# A minibinder against a Planctomycetota ribosomal-protein-alanine N-acetyltransferase

The surface covered by this 90-residue minibinder was a largely helical face of the ribosomal-protein-alanine N-acetyltransferase from Planctomycetota. Prolines, phenylalanines and aliphatic side chains lay among charged groups there, with loops alongside. Every binding verdict below came from evaluating a predicted interface, so structures and outcomes alike were computed, not measured.

Target sequence: MSAFSSKKTNYLKRFRMEVDLRNAALPVPKLPEGYTFQPWHPATLPDHAFAKFESFQAEMDSQIFPALRSFIGCRELMQSIVSHPGFIPEATWLIQHEGNDFHSATSCATIQGLSASLSVGAIQNIGVIPDYRGFGLGRALLLKNLHGFRACGFVRVYLDVSANNTAAISLYRSIGFQHIKTSYREVLTEPPATE

Starting binder: MFSKLFFRYFDKEDNGLYTFYFYDGVLGLNYYNNDNPSDFSDSILDPKDIELDSVKVKKLDGDYYLVEVKFKYKDKDFYVVNTVRLRRRR

This is the structural model for those sequences.
Amino acid sequence: MSAFSSKKTNYLKRFRMEVDLRNAALPVPKLPEGYTFQPWHPATLPDHAFAKFESFQAEMDSQIFPALRSFIGCRELMQSIVSHPGFIPEATWLIQHEGNDFHSATSCATIQGLSASLSVGAIQNIGVIPDYRGFGLGRALLLKNLHGFRACGFVRVYLDVSANNTAAISLYRSIGFQHIKTSYREVLTEPPATE
Amino acid sequence: MFSKLFFRYFDKEDNGLYTFYFYDGVLGLNYYNNDNPSDFSDSILDPKDIELDSVKVKKLDGDYYLVEVKFKYKDKDFYVVNTVRLRRRR
């Protein structure tokens, strides 16, 4: 028996989506009771890393971007982002859920913005920790980011998303993002345990 | 499996905000000085630079614990308290 195999090559279908800020009617972002936006501050770097790591632990993007698979990797990504000449603090936000007598406040969602050019912004990651999904936090974060980009003079913003993430794609379309192109990313497969 | 320990301490003498964090096996310190914003750093710490004085852990309702830590770092005393959740994740 001859087994020709291509099992070393798995691909993830991804969309680039883009919104034109010049014509966008951006609603004012609103959060549920108990949630607040926290603007970028250097002291929130580990909070962003925490939210990023917790958001992507079981997500398909961690199969493409190995740094998302560990907290230390997410911390290094955040340091790289904030050191980048195109870092846009006004487009970089956390959402925190308030604490109570028994719990400290939790940084539960994160978004980061970079400039891709003088007029085009790029969203690096949008992440909502699984326990905090279903409350509109992703939409609120995205709107806050887009308001920030527009206030800085950007006229277009893009992001990349897995084609399988239909909930995220629906959200992006509802805000005015449009599909621009499709691409495929190779996924690294883990070696067999007996290798 | 993960327990996040983020301790923030503001030192009025140097006007500095210290964030000691321990999470996923990483011990780090974020430092920001209000008088000199360029004096910002985020560093992985060598555990040998921490002189542990005491650790107290009290169970609260559910999976929550109150953690109190007293320690020294670079000749400065710290007393930090936080509530943590012990959870298991896939």

The binder met the helices mainly through its first four strands, while its later strands and loops reached target residues 102 to 104 and Asp131. A script chose the changes, and each mutant was built on the running best and compared with it.

1. N82D was predicted to boost binding and became the running best. On binder strand 7, both Asn82 and Asp82 hydrogen-bonded to target Ser104, and the neighbouring binder Thr83 gained a bond to the backbone of target Phe102. A carboxylate may be the better partner for the serine, helping to settle this stretch against the target loop.

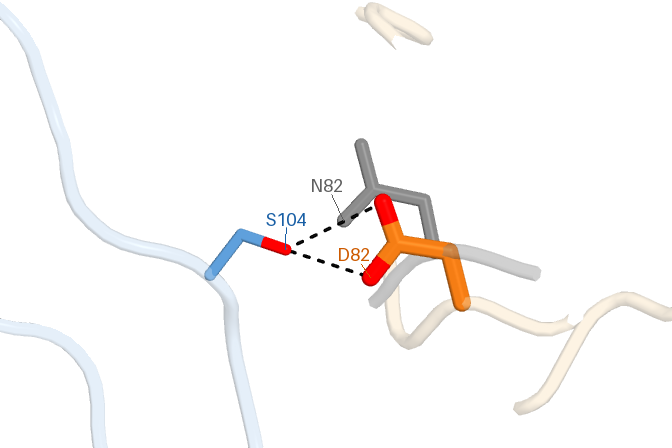
N82D beside target Ser104, with the old side chain gray, the new one orange and the target blue. In every panel, a dashed line is a polar contact in that particular model; only those that persist from model to model count as bonds in the text.

2. With F40W, V57I and D61K, predicted binding was stronger, and all three were carried forward. In the running best, Phe40 on binder strand 4 touched only target Pro42, whereas the broader indole also covered target Leu45 and Val82. On strand 5, Lys61 made a new contact with target Phe102, while position 57 stayed off the interface. Either added contact could explain the gain.

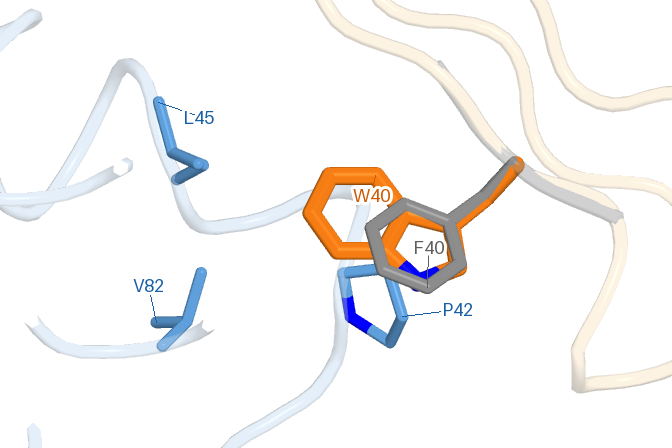
F40W with target Pro42, Leu45 and Val82.

3. The mutant carrying D42L, I44L and R90K underperformed badly in silico and was discarded. Asp42 on binder strand 4 had formed a salt bridge with target Arg75, and its backbone had bonded to target Arg75 and Gln79. Leucine offered only packing. Binder Leu44 kept the isoleucine's partners, and position 90 had scarcely touched the target, so the lost polar contacts were the likeliest cause.

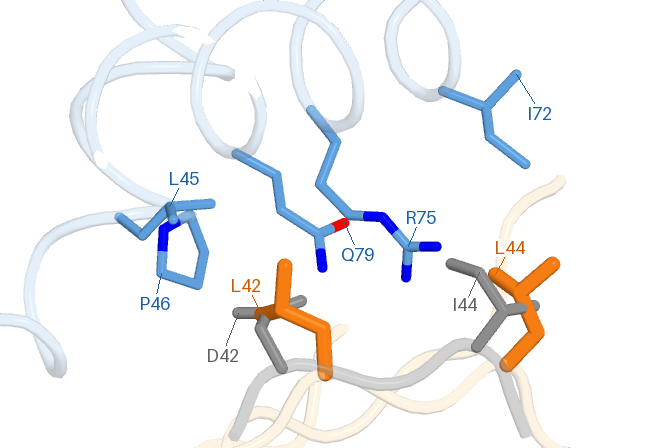
D42L and I44L with target Leu45, Pro46, Ile72, Arg75 and Gln79.

4. W40M, S43Y and Y64Q together made predicted binding much weaker and were dropped. Binder Met40 held target Pro42 but no longer reached Leu45 or Val82. On strand 6, Gln64 kept target His103 but lost Phe102, while position 43 only grazed target Arg75 either way. Removing two aromatic rings probably uncovered nonpolar surface, though their shares could not be separated.

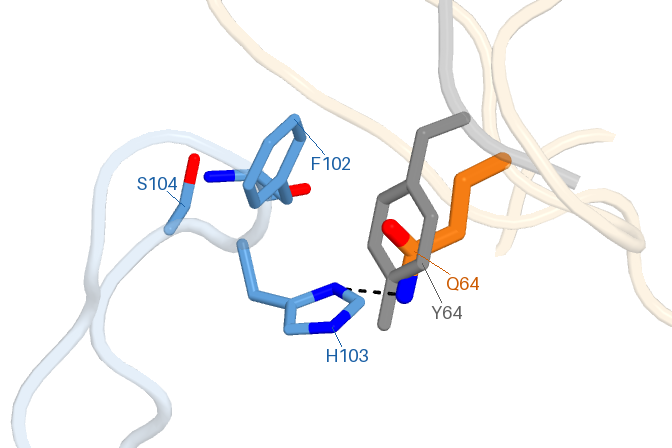
Y64Q with target Phe102, His103 and Ser104.

5. D24S, D42K and R87I were predicted to diminish binding severely and were not kept. This mutant could not be placed reliably on the target, so its contacts were unknown. Previously, binder Asp24 had lain against target Phe53 and Phe71, and binder Asp42 and Arg87 had paired with target Arg75 and Asp131, respectively. A lysine facing Arg75 would plausibly turn attraction into repulsion, but all three changes may have contributed.

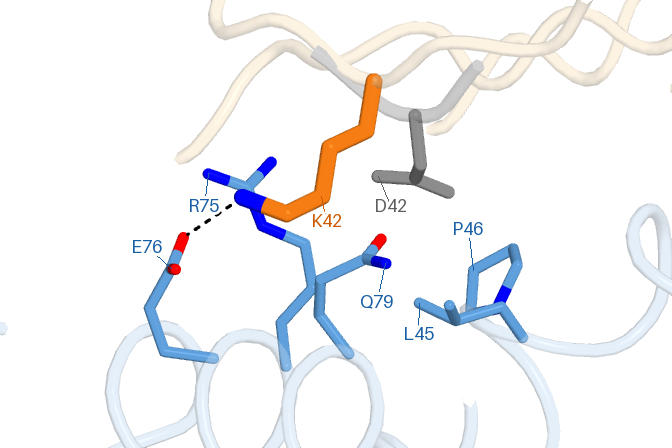
D42K with target Leu45, Pro46, Arg75, Glu76 and Gln79.

6. Predicted binding was weaker with D24P and S43W, so the running best stood. In its loop, binder Asp24 had touched target Phe53 and Phe71 and hydrogen-bonded to the latter's backbone. Proline kept none of this, and binder Asp42 also lost its backbone bond to target Gln79. Trp43, like the serine, merely brushed target Arg75, which pointed to the loop change as the main cost.

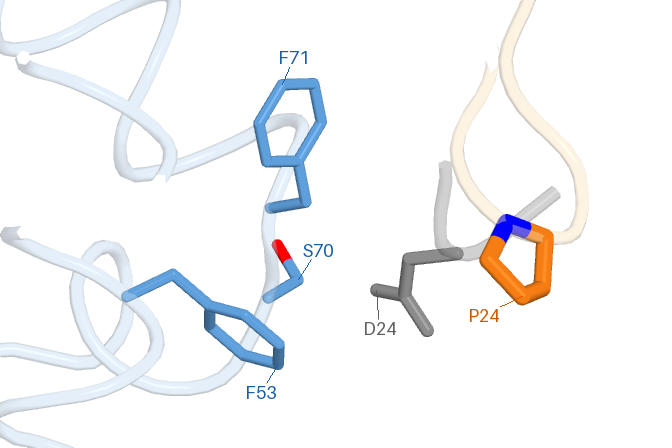
D24P with target Phe53, Ser70 and Phe71.

7. K61M left predicted binding about the same and was not adopted. Methionine on binder strand 5 rested against target Phe102 as lysine had, suggesting that this contact used the long aliphatic chain more than the charge.

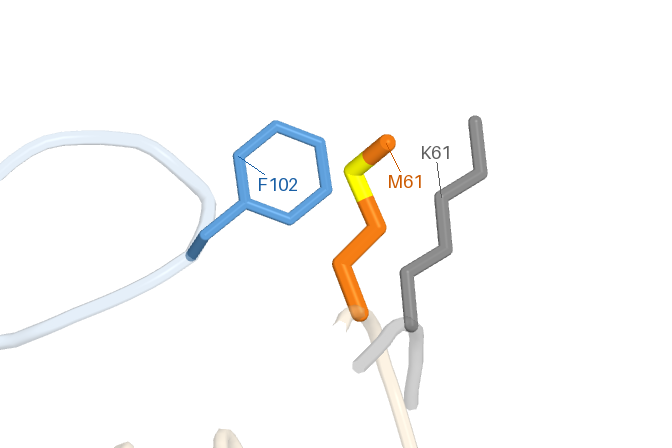
K61M beside target Phe102.

8. The pair Y21V and D42E underperformed in silico and was set aside. On binder strand 2, valine retained contact with target Pro46 and Phe71 but lost the tyrosine's packing and hydrogen bond with Arg75. Binder Glu42 preserved the salt bridge to that arginine, and the backbone of binder Ser43 gained a bond to it. The missing tyrosine therefore seemed the more probable cause.

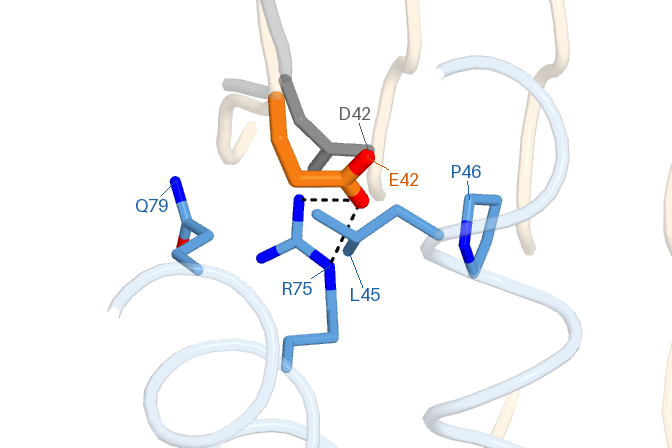
D42E with target Leu45, Pro46, Arg75 and Gln79.

9. T83K with V84P outperformed the running best in silico, and both changes were kept. In this binder loop, Thr83 had been making just a backbone hydrogen bond to target Ser104. Lys83 lay along target Asp101, Phe102, His103 and Ser104, bonded to the backbone of target Asn100, and added a backbone-to-backbone bond with Ser104. Position 84 made no lasting contact before or after, although proline may have helped by stiffening the loop.

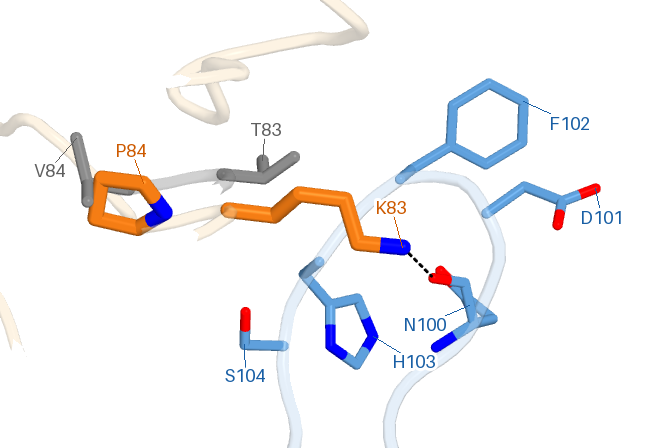
T83K and V84P with target residues Asn100 through Ser104.

10. F7L, N33D and Y79D made no appreciable difference to predicted binding and were not retained. These positions, on binder strands 1, 3 and 7, did not engage the target with either set of side chains.

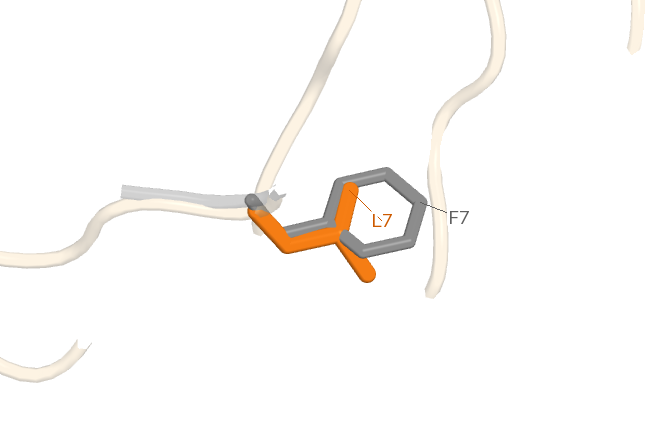
F7L, with no target residue near enough to draw.

11. With V26A and N30E, predicted binding was far weaker, and the mutant was rejected. No dependable binding arrangement emerged for it. On binder strand 3, Val26 had contacted target Phe71 and Ile72, while Asn30 had bonded to the backbone of target Pro42 and touched Ala43 and Pro46. Alanine may have left a gap, and glutamate cannot donate a hydrogen bond to a backbone carbonyl as asparagine can. Either could have mattered.

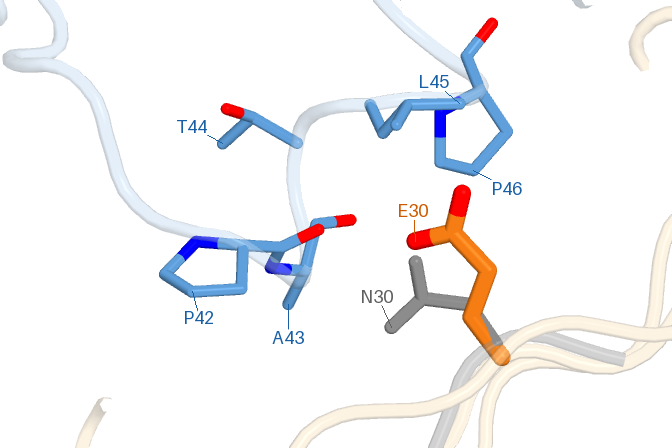
N30E, laid onto the earlier design's pose, with target residues Pro42 through Pro46.

12. K4A and S38K performed on a par with the running best in silico, and neither was kept. Both lay in binder loops. Ala4 still touched target Phe50, and position 38 remained out of contact. Elsewhere, binder Phe6 gained contact with target Phe50 and binder Arg87 formed a salt bridge with target Glu54, without net benefit.

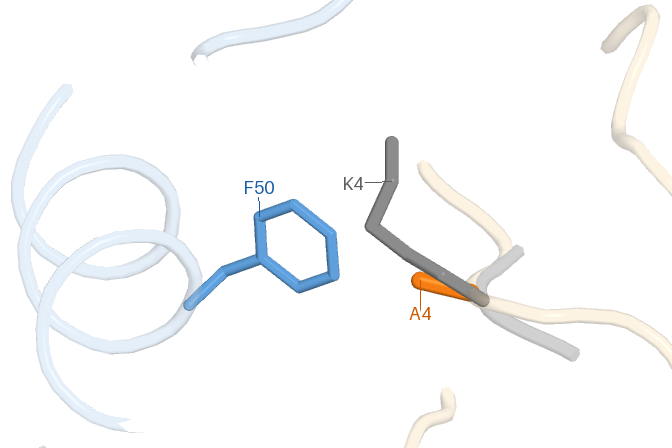
K4A beside target Phe50.

13. S38K, now paired with Y79D, left predicted binding essentially unchanged, and the running best stayed. Neither the binder loop position nor the one on strand 7 had a stable target contact, so the new charges apparently had little to act on.

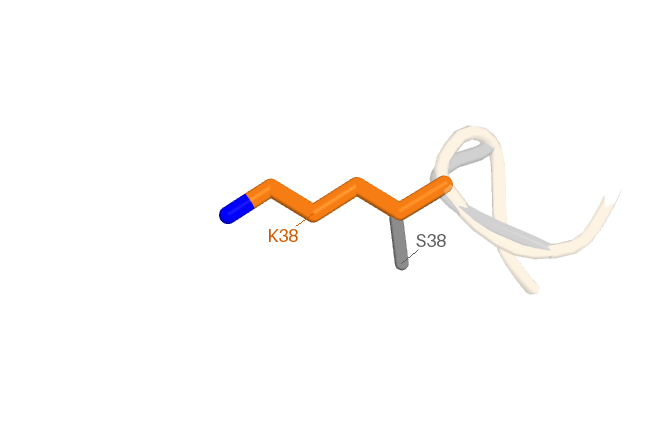
S38K, with no target residue within drawing distance.

14. F6Y alone was predicted to diminish binding and was dropped. On binder strand 1, tyrosine kept the ring's contacts with target Pro46 and Asp47 and even added a hydrogen bond to the Pro46 backbone, while binder Lys83 lost its packing against target Ser104. The contacts did not clearly explain the result. Burying the hydroxyl may have cost more than its bond returned.

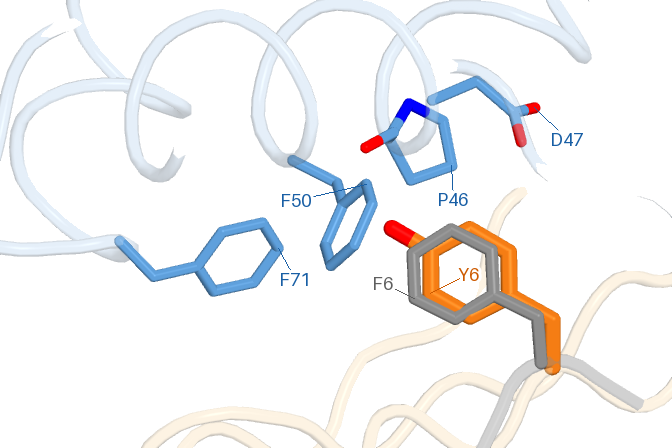
F6Y with target Pro46, Asp47, Phe50 and Phe71.

15. D75G had no clear effect on predicted binding and was not carried forward. This binder loop position made no persistent contact with the target as either aspartate or glycine.

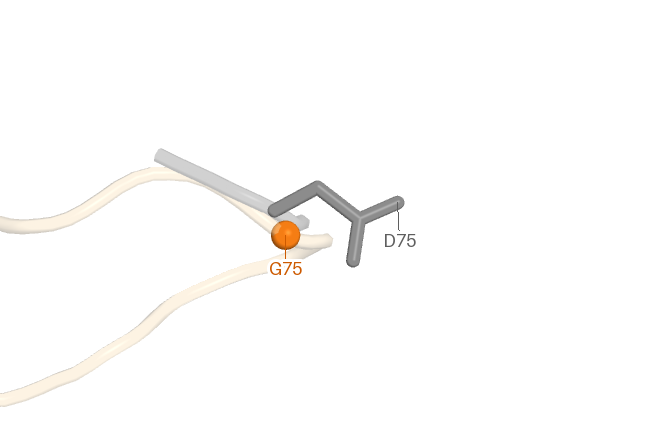
D75G, with no target residue close enough to show.

16. Predicted binding held level with S3A, K4A and V55A, leaving the running best in place. Binder positions 3, in a loop, and 55, on strand 5, were off the interface, and Ala4 again touched target Phe50. The extra contacts of binder Phe6 and Arg87 seen in mutant 12 returned, suggesting that they followed from the shared K4A.

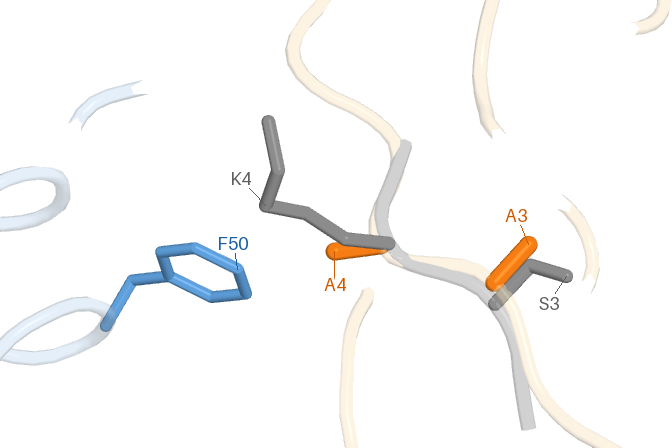
K4A and S3A with target Phe50.

17. F6I combined with N30L underperformed in silico and was discarded. Binder Ile6 lost target Pro46 and only skimmed Asp47. Binder Leu30 touched target Pro42, Ala43, Leu45 and Pro46 but gave up the asparagine's bond to the Pro42 backbone, and binder Asp42 lost contact with target Leu45. The added packing apparently could not make up for the missing ring, the missing bond, or both.

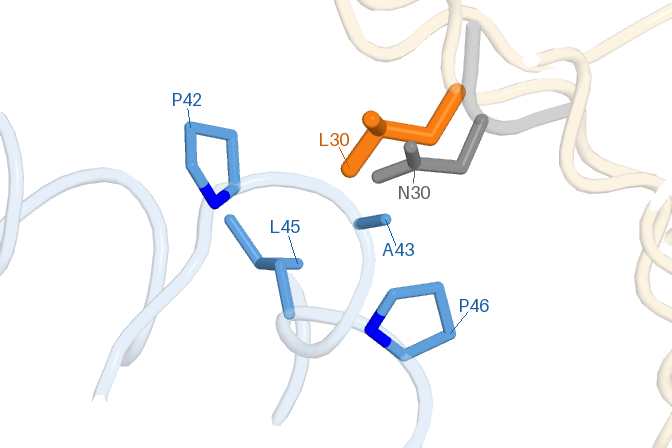
N30L with target Pro42, Ala43, Leu45 and Pro46.

18. Y23F and D42E roughly matched the running best in silico and were not adopted. On binder strand 2, Phe23 lost the hydrogen bond to target Glu54 but still lay against it and target Phe50, Phe53 and Phe71. Binder Glu42 kept the salt bridge with target Arg75, though not the backbone bonds. The ring and the charge thus seemed to be what counted, which also supported blaming Y21V in mutant 8.

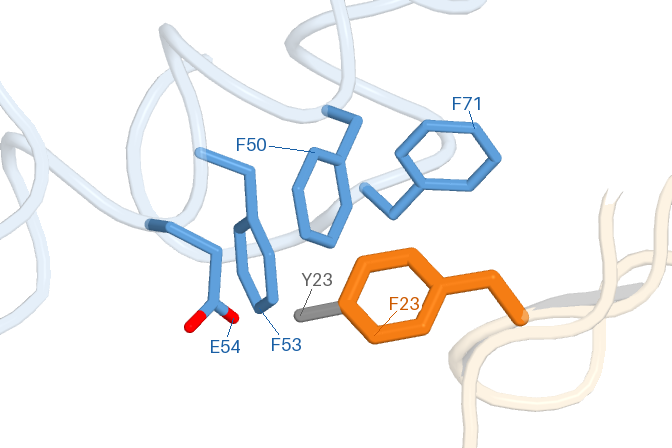
Y23F with target Phe50, Phe53, Glu54 and Phe71.

The best design overall was mutant 9, which carried F40W, V57I, D61K, N82D, T83K and V84P. Its interface was modelled with confidence, and its predicted binding was far stronger than that of the starting binder.

Final binder: MFSKLFFRYFDKEDNGLYTFYFYDGVLGLNYYNNDNPSDWSDSILDPKDIELDSVKIKKLKGDYYLVEVKFKYKDKDFYVVDKPRLRRRR

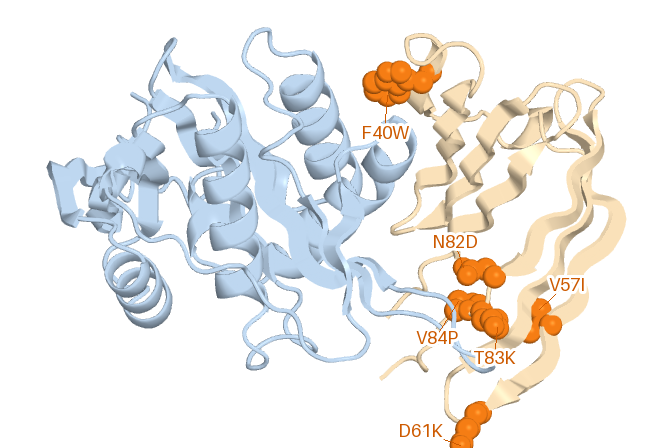
The final complex, with the target pale blue, the binder pale orange and side chains that differ from the start as orange spheres.

Over the target's helices, the predictions favored aromatic rings from the binder: tryptophan at 40 across target Pro42, Leu45 and Val82, phenylalanine at 6 against target Pro46, and tyrosine or phenylalanine at 23 among target Phe50, Phe53 and Phe71. Target Arg75 appeared best served by an acidic residue at binder position 42 together with tyrosine at 21. The favored designs also kept binder Asp24 and Asn30, short polar residues that bonded to target backbone, and Val26 against target Phe71 and Ile72.

At the target loop from Asn100 to Ser104, the predictions favored binder Asp82, Lys83 accompanied by Pro84, Tyr64, and a long side chain at 61. They went against a hydroxyl on the ring at binder position 6, and against combinations that removed the acid at 42, shrank the packing side chains or replaced the residues bonded to target backbone. Most of these preferences were inferred from grouped changes, and mutants confined to positions away from the interface offered no predicted gain.